Biochemist: How does a nanobody grip a mostly helical surface crowded with glutamates, with hydrophobic side chains lying between the charges? The target is a TfoX N-terminal domain-containing protein from Flavobacteriales.

Target sequence: MPFDTVLAERIRNSLQAFPGPIRNDMSEKRMFGGLAFLLRGKMTVGVIGKEMVVRIVGEKMEGILGMEGVRPMDFNKKPMKEFVFVSSEAMEHEEELSGWISLGIEHARRTLNL

Starting nanobody, our first reference: QVQLVESGGGLVQAGGSLRLSCAASGRISKRYSIGWFRQAQGKEREFVATIYLSRGWKYYTNSVKGRFTISRDDATNTVYLQMNSLKPEDTAIYYCAAAPAFYFLFSTSPSGVDYWGQGTQVTVSS

The two are predicted to dock like this:
């Protein structure tokens, strides 16, 4: 399987606690061997294997990459400056999962000028 | 339930140092972050630094990186903010705050904070 369906369902369930404008504007798209969650077409978080991909606003990247269980996403010597992989242990608790989702939503909202 | 008590504020010359303490009374879940906000005269309360109790993850606002260090002592249930190389623009009331998990990483809004301290004044003279 290209992505963990249990993690995808955890993300869906977590999104139910988000405000209606966010929740109602979220969509899913299969891409890059995984599943992406999009806010009005902009990537927020995704699932690849058992890990979550999170799109982080650039000014937060240095601090976020210093956290255990977080690693940079590289693409052929061209670093993905606004993406991190988050291990399953770094989102073991639902409060942690919702925090990562919130960071991805922050990026999308800034891109959309919301 | 939970009370947060700050100490260590005071008057200091520019370039000086202070260490703030935030003692938590009562039981606070390790799935909380404890952090610091500050409010200068006539300005909105702003995020400074946080530590996530479960994993020890730390996060700082850009203006204090390299000058301030947040730490904790689990034995005394106390969080510290070591403030070095203080500048007049660091003058503010500093509030200890506790919020679930990552709240401080994704929000500068104080509205999601569950517990506030009463604040301690830090004044940095030029």
């Amino acid at each position: 399987m290209p992505f963990d369906t249990v993690l995808a369902e955890r993300i869906r369930n977590s999104l139910q606690a988000f405000p209606g404008p966010i929740r109602n504007d979220m969509s899913e798209k299969r891409m890059f061997g995984g599943l992406a969650f999009l806010l009005r077409g902009k990537m927020t978080v995704g699932v690849i294997g058992k890990e979550m991909v999170v799109r982080i606003v650039g000014e937060k990247m240095e601090g976020i990459l210093g956290m255990e269980g977080v690693r940079p996403m590289d693409f052929n010597k061209k670093p993905m400056k606004e993406f991190v992989f988050v291990s399953s242990e770094a989102m073991e608790h639902e409060e942690e999962l919702s925090g990562w989702i919130s960071l991805g939503i922050e990026h999308a909202r800034r891109t959309l000028n919301l | 339930q939970v009370q947060l008590v700050e100490s260590g504020g005071g008057l200091v010359q520019a370039g000086g140092s202070l260490r703030l303490s935030c003692a938590a009374s009562g039981r606070i879940s390790k799935r909380y972050s404890i952090g610091w906000f500050r409010q200068a005269q006539g300005k909105e309360r702003e995020f400074v630094a946080t530590i996530y109790l479960s994993r020890g993850w730390k996060y700082y606002t850009n203006s204090v990186k390299g000058r301030f260090t947040i730490s904790r002592d689990d034995a005394t249930n106390t969080v510290y903010l070591q403030m070095n190389s203080l500048k007049p623009e660091d003058t503010a009331i500093y509030y200890c705050a506790a919020a679930p998990a990552f709240y401080f990483l994704f929000s500068t809004s104080p509205s999601g904070v569950d517990y506030w301290g009463q604040g301690t004044q830090v004044t940095v003279s030029s």

Structural biologist: Numbering runs sequentially along each chain, without an antibody scheme. All structures and binding effects here are computed, not measured, and may be mistaken.

Biochemist: Substitutions are always in the nanobody. What happens in CDR3 with F to Y at position 102 and L to F at 105?

Structural biologist: This design is a much poorer predicted binder. F102 lay against target E96, G99 and W100, and the L105 backbone hydrogen-bonded to target K60. No reliable pose remains; either larger side chain might crowd the interface.

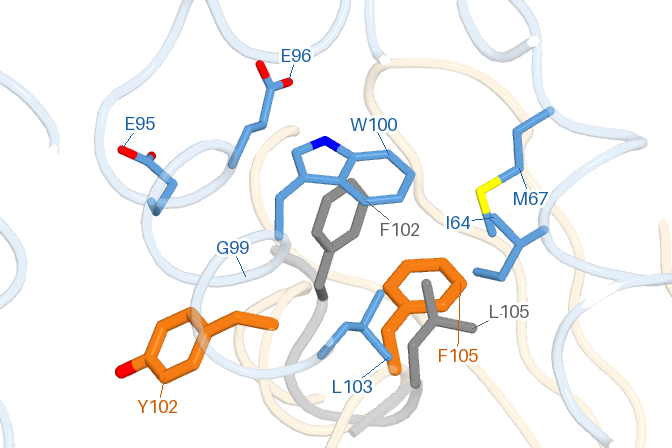
F to Y at position 102 and L to F at 105 near target M67, W100 and L103, with old side chains gray, new ones orange and target residues blue. Here and below, any dashes link polar atoms that lie close in one sampled model; the description keeps to bonds found in a majority of the models.

Biochemist: And R to Y at position 55, in CDR2, with F to Y at 102?

Structural biologist: Expect a far weaker binder, with no dependable placement. R55 formed salt bridges with target E92 and E96, which neutral tyrosine cannot replace, though position 102 may also contribute.

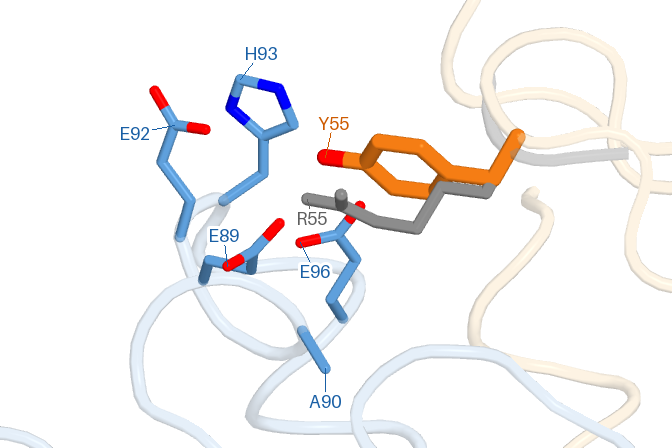
R to Y at position 55, overlaid on the reference pose, near target E89, E92 and E96.

Biochemist: Y to E at position 59, in CDR2, with F to G at 106, in CDR3?

Structural biologist: Again a much poorer predicted binder, and its position is uncertain. Y59 rested on target K60 and G63, F106 on target S102 and L103. Removing both rings probably sacrifices too much packing.

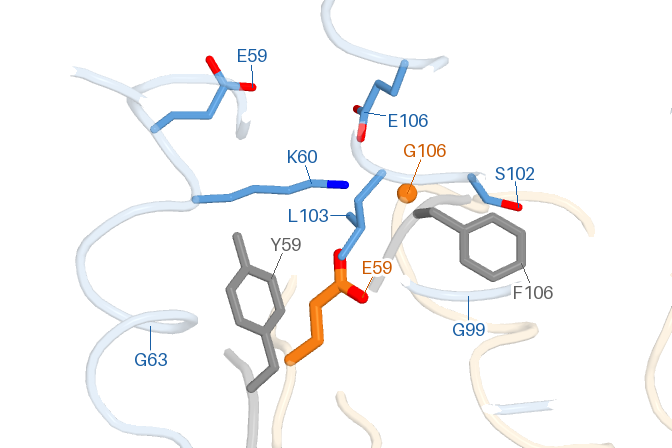
Y to E at position 59 and F to G at 106, near target K60, G63 and L103.

Biochemist: R to S at position 31, in CDR1, K to T at 58 and L to T at 105?

Structural biologist: That is expected to be a weaker binder. S31 touches target E95 but lacks arginine's salt bridge there and its hydrogen bond to target H93. T58 loses a marginal contact, while T105 keeps the backbone bond. The individual costs cannot be separated.

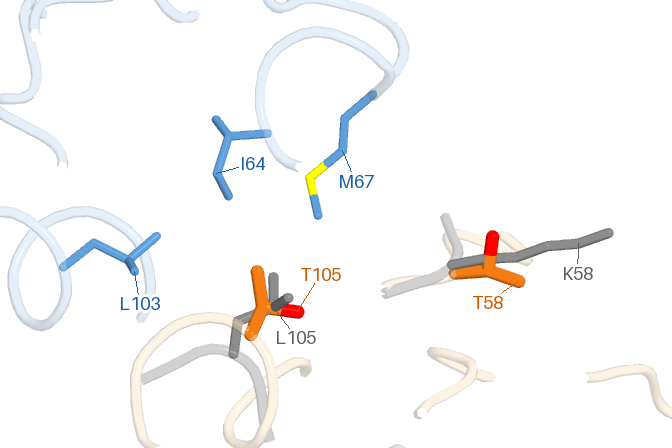
K to T at position 58 and L to T at 105, near target I64, M67 and L103.

Biochemist: S to E at position 54, in CDR2, K to S at 58 and L to I at 105?

Structural biologist: This is a better predicted binder and becomes the reference. E54 gains packing and a hydrogen bond with target H93, while R31 loses its own bond there. S58 and I105 keep their predecessors' contacts. The new pairing may help, despite placing a negative charge near target E96.

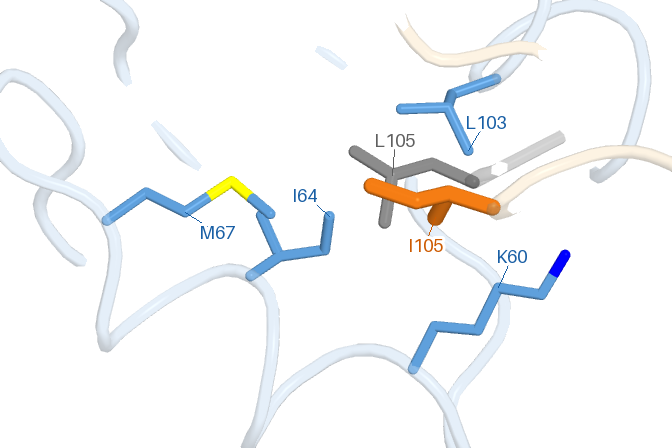
L to I at position 105, near target K60, I64 and M67.

Biochemist: E to F at position 54 and F to N at 102?

Structural biologist: A poorer predicted binder results. F54 still touches target H93 but cannot hydrogen-bond to it. Small, polar N102 makes no lasting contact, and F106 shifts onto target G99 and W100, apparently an incomplete replacement.

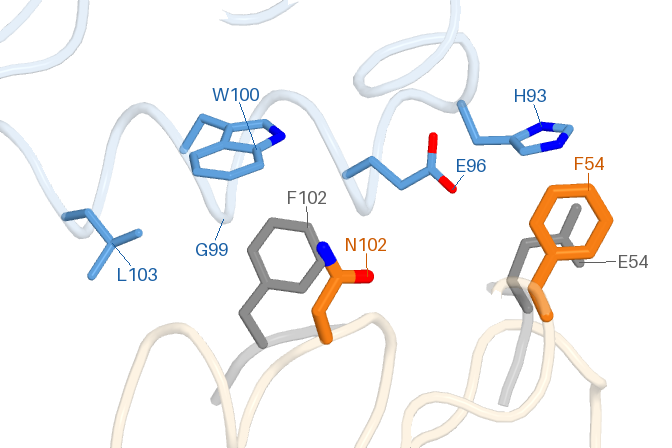
E to F at position 54 and F to N at 102, near target H93, G99 and W100.

Biochemist: S to K at position 58 and F to M at 106?

Structural biologist: It is a comparable predicted binder, so the reference stays. K58 only grazes the target. M106 preserves the packing on target S102 and L103 and adds a backbone hydrogen bond to target K60, suggesting that a ring is unnecessary here.

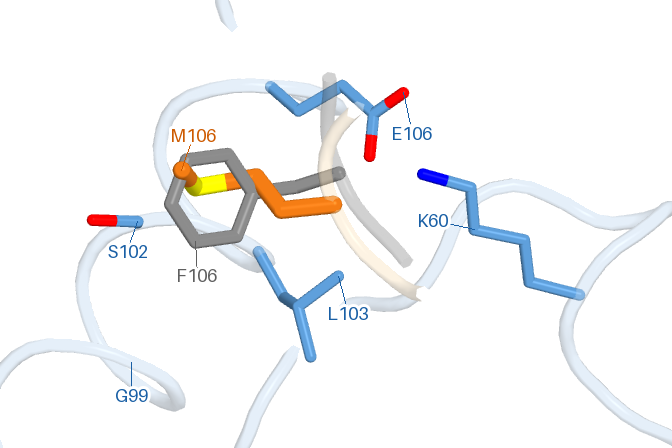
F to M at position 106, near target K60, S102 and L103.

Biochemist: R to G at position 55 and F to S at 102?

Structural biologist: The design is expected to be a much weaker binder, without a credible pose. It gives up both arginine's salt bridges and the ring against target W100, plausibly two anchors at once.

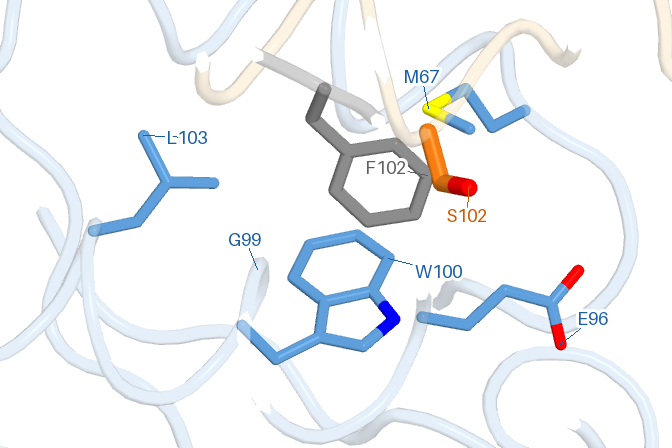
F to S at position 102, near target E96, G99 and W100.

Biochemist: E to R at position 54 and F to V at 106?

Structural biologist: We expect a stronger binder, and both substitutions enter the reference. R54 stays against target H93 and takes over R31's salt bridge to target E95, which Y52 now hydrogen-bonds too. V106 retains the packing and bonds to target K60 through its backbone. Reversing the charge plausibly suits this acidic patch, although neither change is isolated.

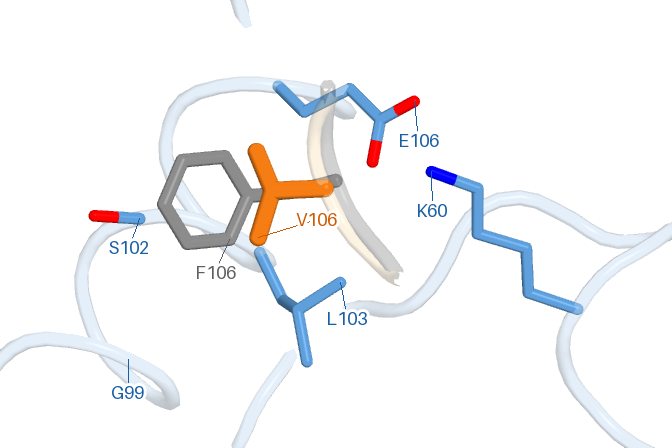
F to V at position 106, near target K60, S102 and L103.

Biochemist: Within CDR2, Y to H at position 52, R to K at 54 and Y to F at 59?

Structural biologist: The result is a far poorer predicted binder, with no trustworthy pose. Y52 hydrogen-bonded to target E95 and E96, and shorter histidine may not reach them. Lysine keeps the charge and phenylalanine the ring, but either could still contribute.

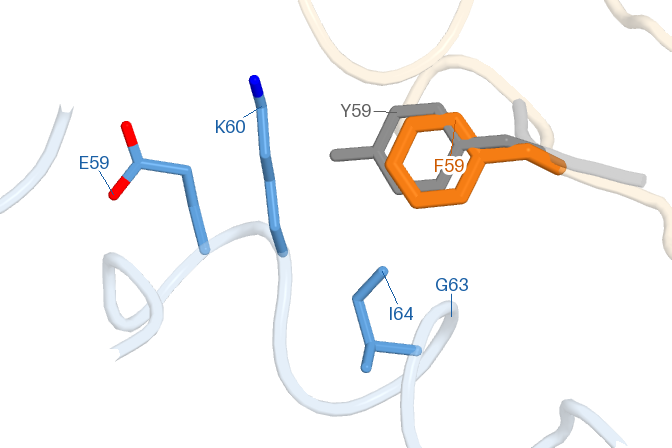
Y to F at position 59, near target K60, G63 and I64.

Biochemist: W to R at position 57, in CDR2, and I to L at 105?

Structural biologist: This should be a much weaker binder, and it finds no settled position. W57 packed against target M67, A90 and W100, a hydrophobic patch ill suited to arginine. Since the starting design accommodated L105, losing tryptophan is the likelier cause.

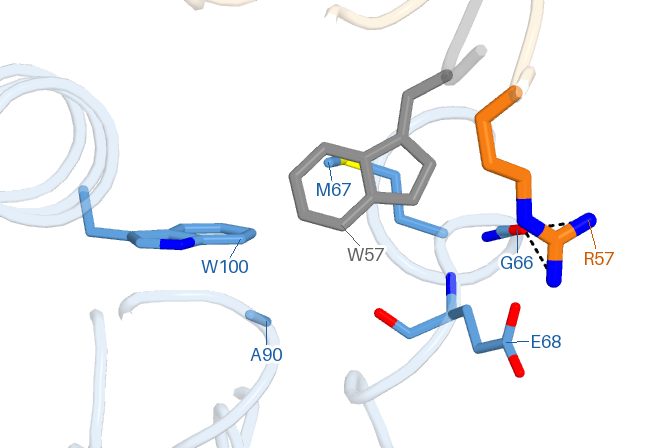
W to R at position 57, near target M67, A90 and W100.

Biochemist: Y to P at position 52 and F to D at 102?

Structural biologist: It is a much poorer predicted binder, lacking a convincing pose. Proline cannot make Y52's hydrogen bonds, and aspartate replaces a well-packed ring with negative charge, probably unwelcome beside target E96.

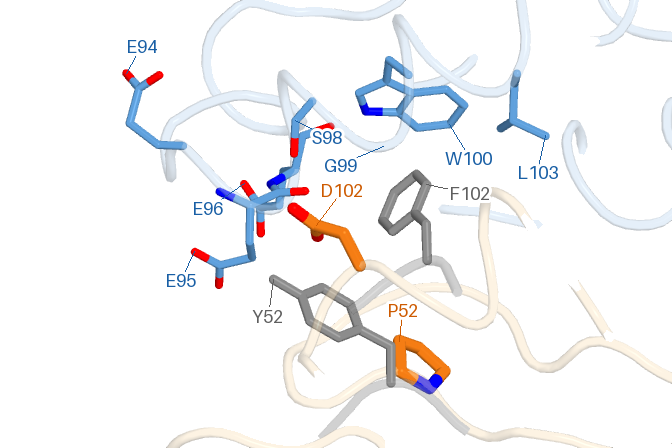
Y to P at position 52 and F to D at 102, overlaid on the reference pose, near target E95, E96 and W100.

Biochemist: Y to N at position 59 and F to Y at 102?

Structural biologist: A far weaker binder is expected. N59 only brushes target G63. Y102 skims target E95, S98 and G99, and both it and W57 lose contact with target W100. The added hydroxyl may fit badly, though tyrosine never appears here without another substitution.

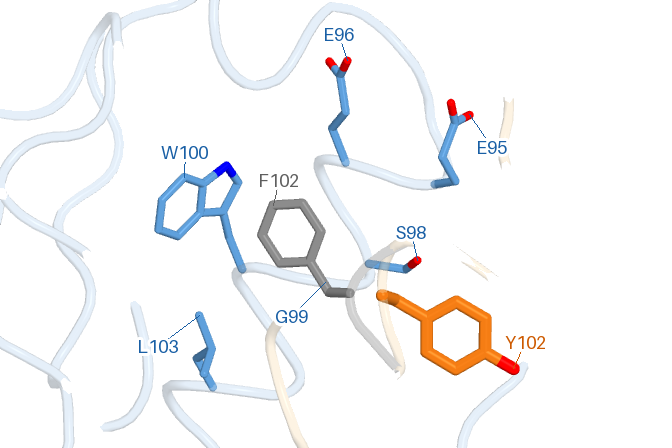
F to Y at position 102, near target E95, G99 and W100.

Biochemist: W to Y at position 57, Y to I at 59 and V to Y at 106?

Structural biologist: That gives a much poorer predicted binder with an unresolved placement. Three packing positions change shape together, so the loss cannot be assigned to one.

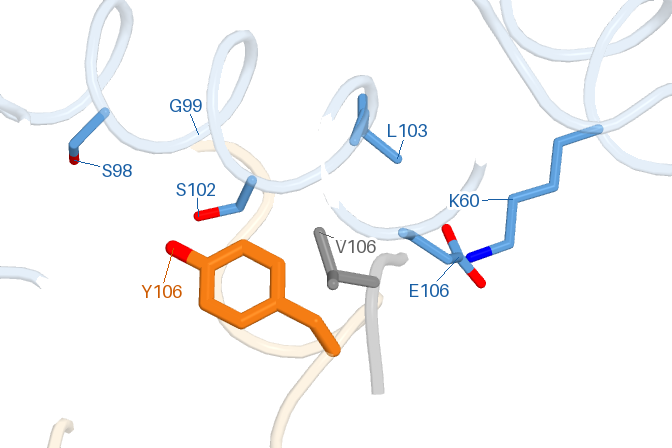
V to Y at position 106, near target K60, S102 and L103.

Biochemist: S to T at position 58 and Y to D at 59?

Structural biologist: This is expected to be a far weaker binder. Neither new residue holds a contact, and Y52 lets go of target E95, despite added salt bridges elsewhere. Position 58 was peripheral, so losing Y59's ring against target K60 and G63 probably matters more.

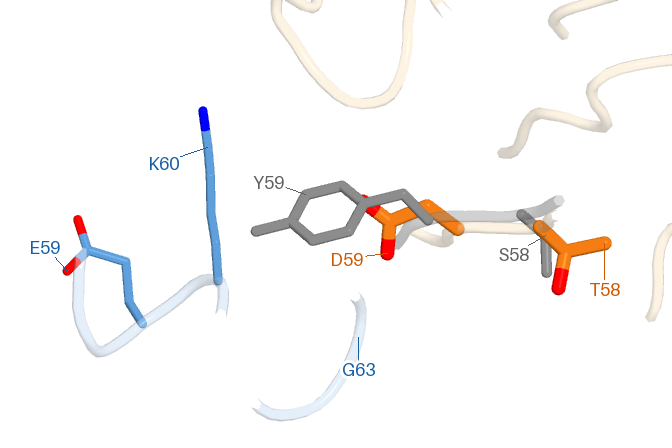
S to T at position 58 and Y to D at 59, near target E59, K60 and G63.

Biochemist: Y to L at position 52 and R to E at 54?

Structural biologist: We get a much poorer predicted binder and no firm pose. Both Y52's hydrogen bonds and R54's salt bridge are forfeited. An earlier reference tolerated E54, which points toward the tyrosine.

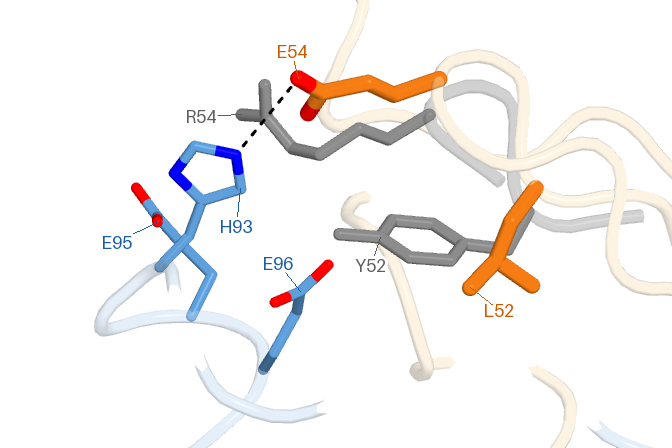
Y to L at position 52 and R to E at 54, near target H93, E95 and E96.

Biochemist: R to G at position 31 and Y to R at 52?

Structural biologist: Expect a much weaker binder, whose placement is unreliable. Both original residues packed on target E95. Arginine at 52 complements the nearby charges, but that may not replace tyrosine's shape and hydrogen-bond geometry.

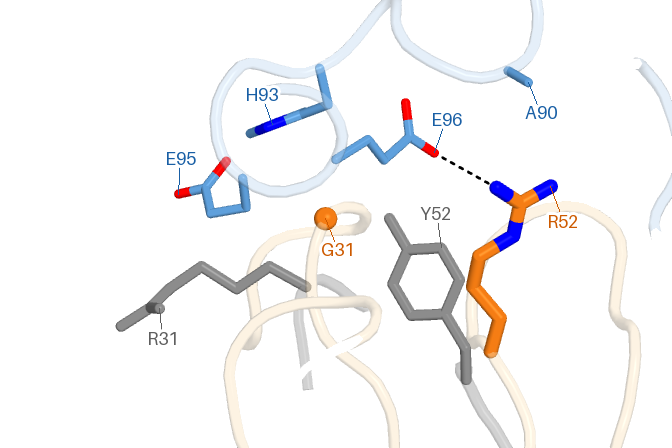
R to G at position 31 and Y to R at 52, near target H93, E95 and E96.

Biochemist: R to S at position 31 and V to L at 106?

Structural biologist: This is a better predicted binder and the new reference. S31 still touches target E95, and R31 had already ceded its salt bridge, perhaps making it dispensable. L106 packs on target S102 and L103, without valine's backbone bond. R55 regains target E92, and W57 hydrogen-bonds to the target E68 backbone, so the benefit may be indirect.

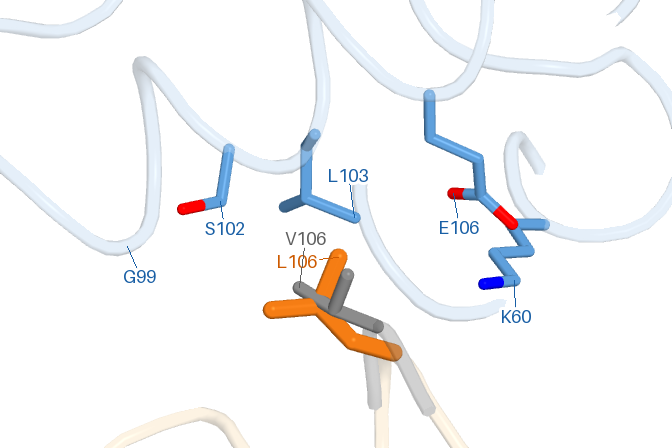
V to L at position 106, near target K60, S102 and L103.

Biochemist: Which design is best overall?

Structural biologist: That one, a far better predicted binder than the start, with a confidently modelled interface. It carries S31, R54, S58, I105 and L106.

Final sequence: QVQLVESGGGLVQAGGSLRLSCAASGRISKSYSIGWFRQAQGKEREFVATIYLRRGWSYYTNSVKGRFTISRDDATNTVYLQMNSLKPEDTAIYYCAAAPAFYFILSTSPSGVDYWGQGTQVTVSS

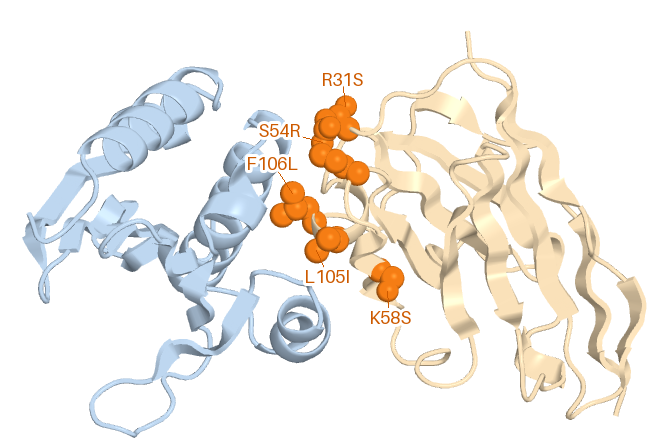
The final complex, with the target pale blue, the binder pale orange and side chains differing from the start as orange spheres.

Biochemist: What does this target want from a binder?

Structural biologist: The predictions favor positive charge and hydrogen-bond donors facing target E92, E95 and E96, supplied by R54, R55 and Y52. Framework K65 also pairs with target E62. They favor aromatic packing alongside: W57 and F102 around target W100, and Y59 over target K60 and G63. Position 106 suits a medium hydrophobic side chain against target L103, while I105 contributes a backbone bond and position 31 can be small.

Because substitutions come in groups, individual roles remain inferences. Still, the predictions argue against removing R55's charge, making position 102 more polar, or replacing Y52, W57 or Y59, even with another aromatic residue.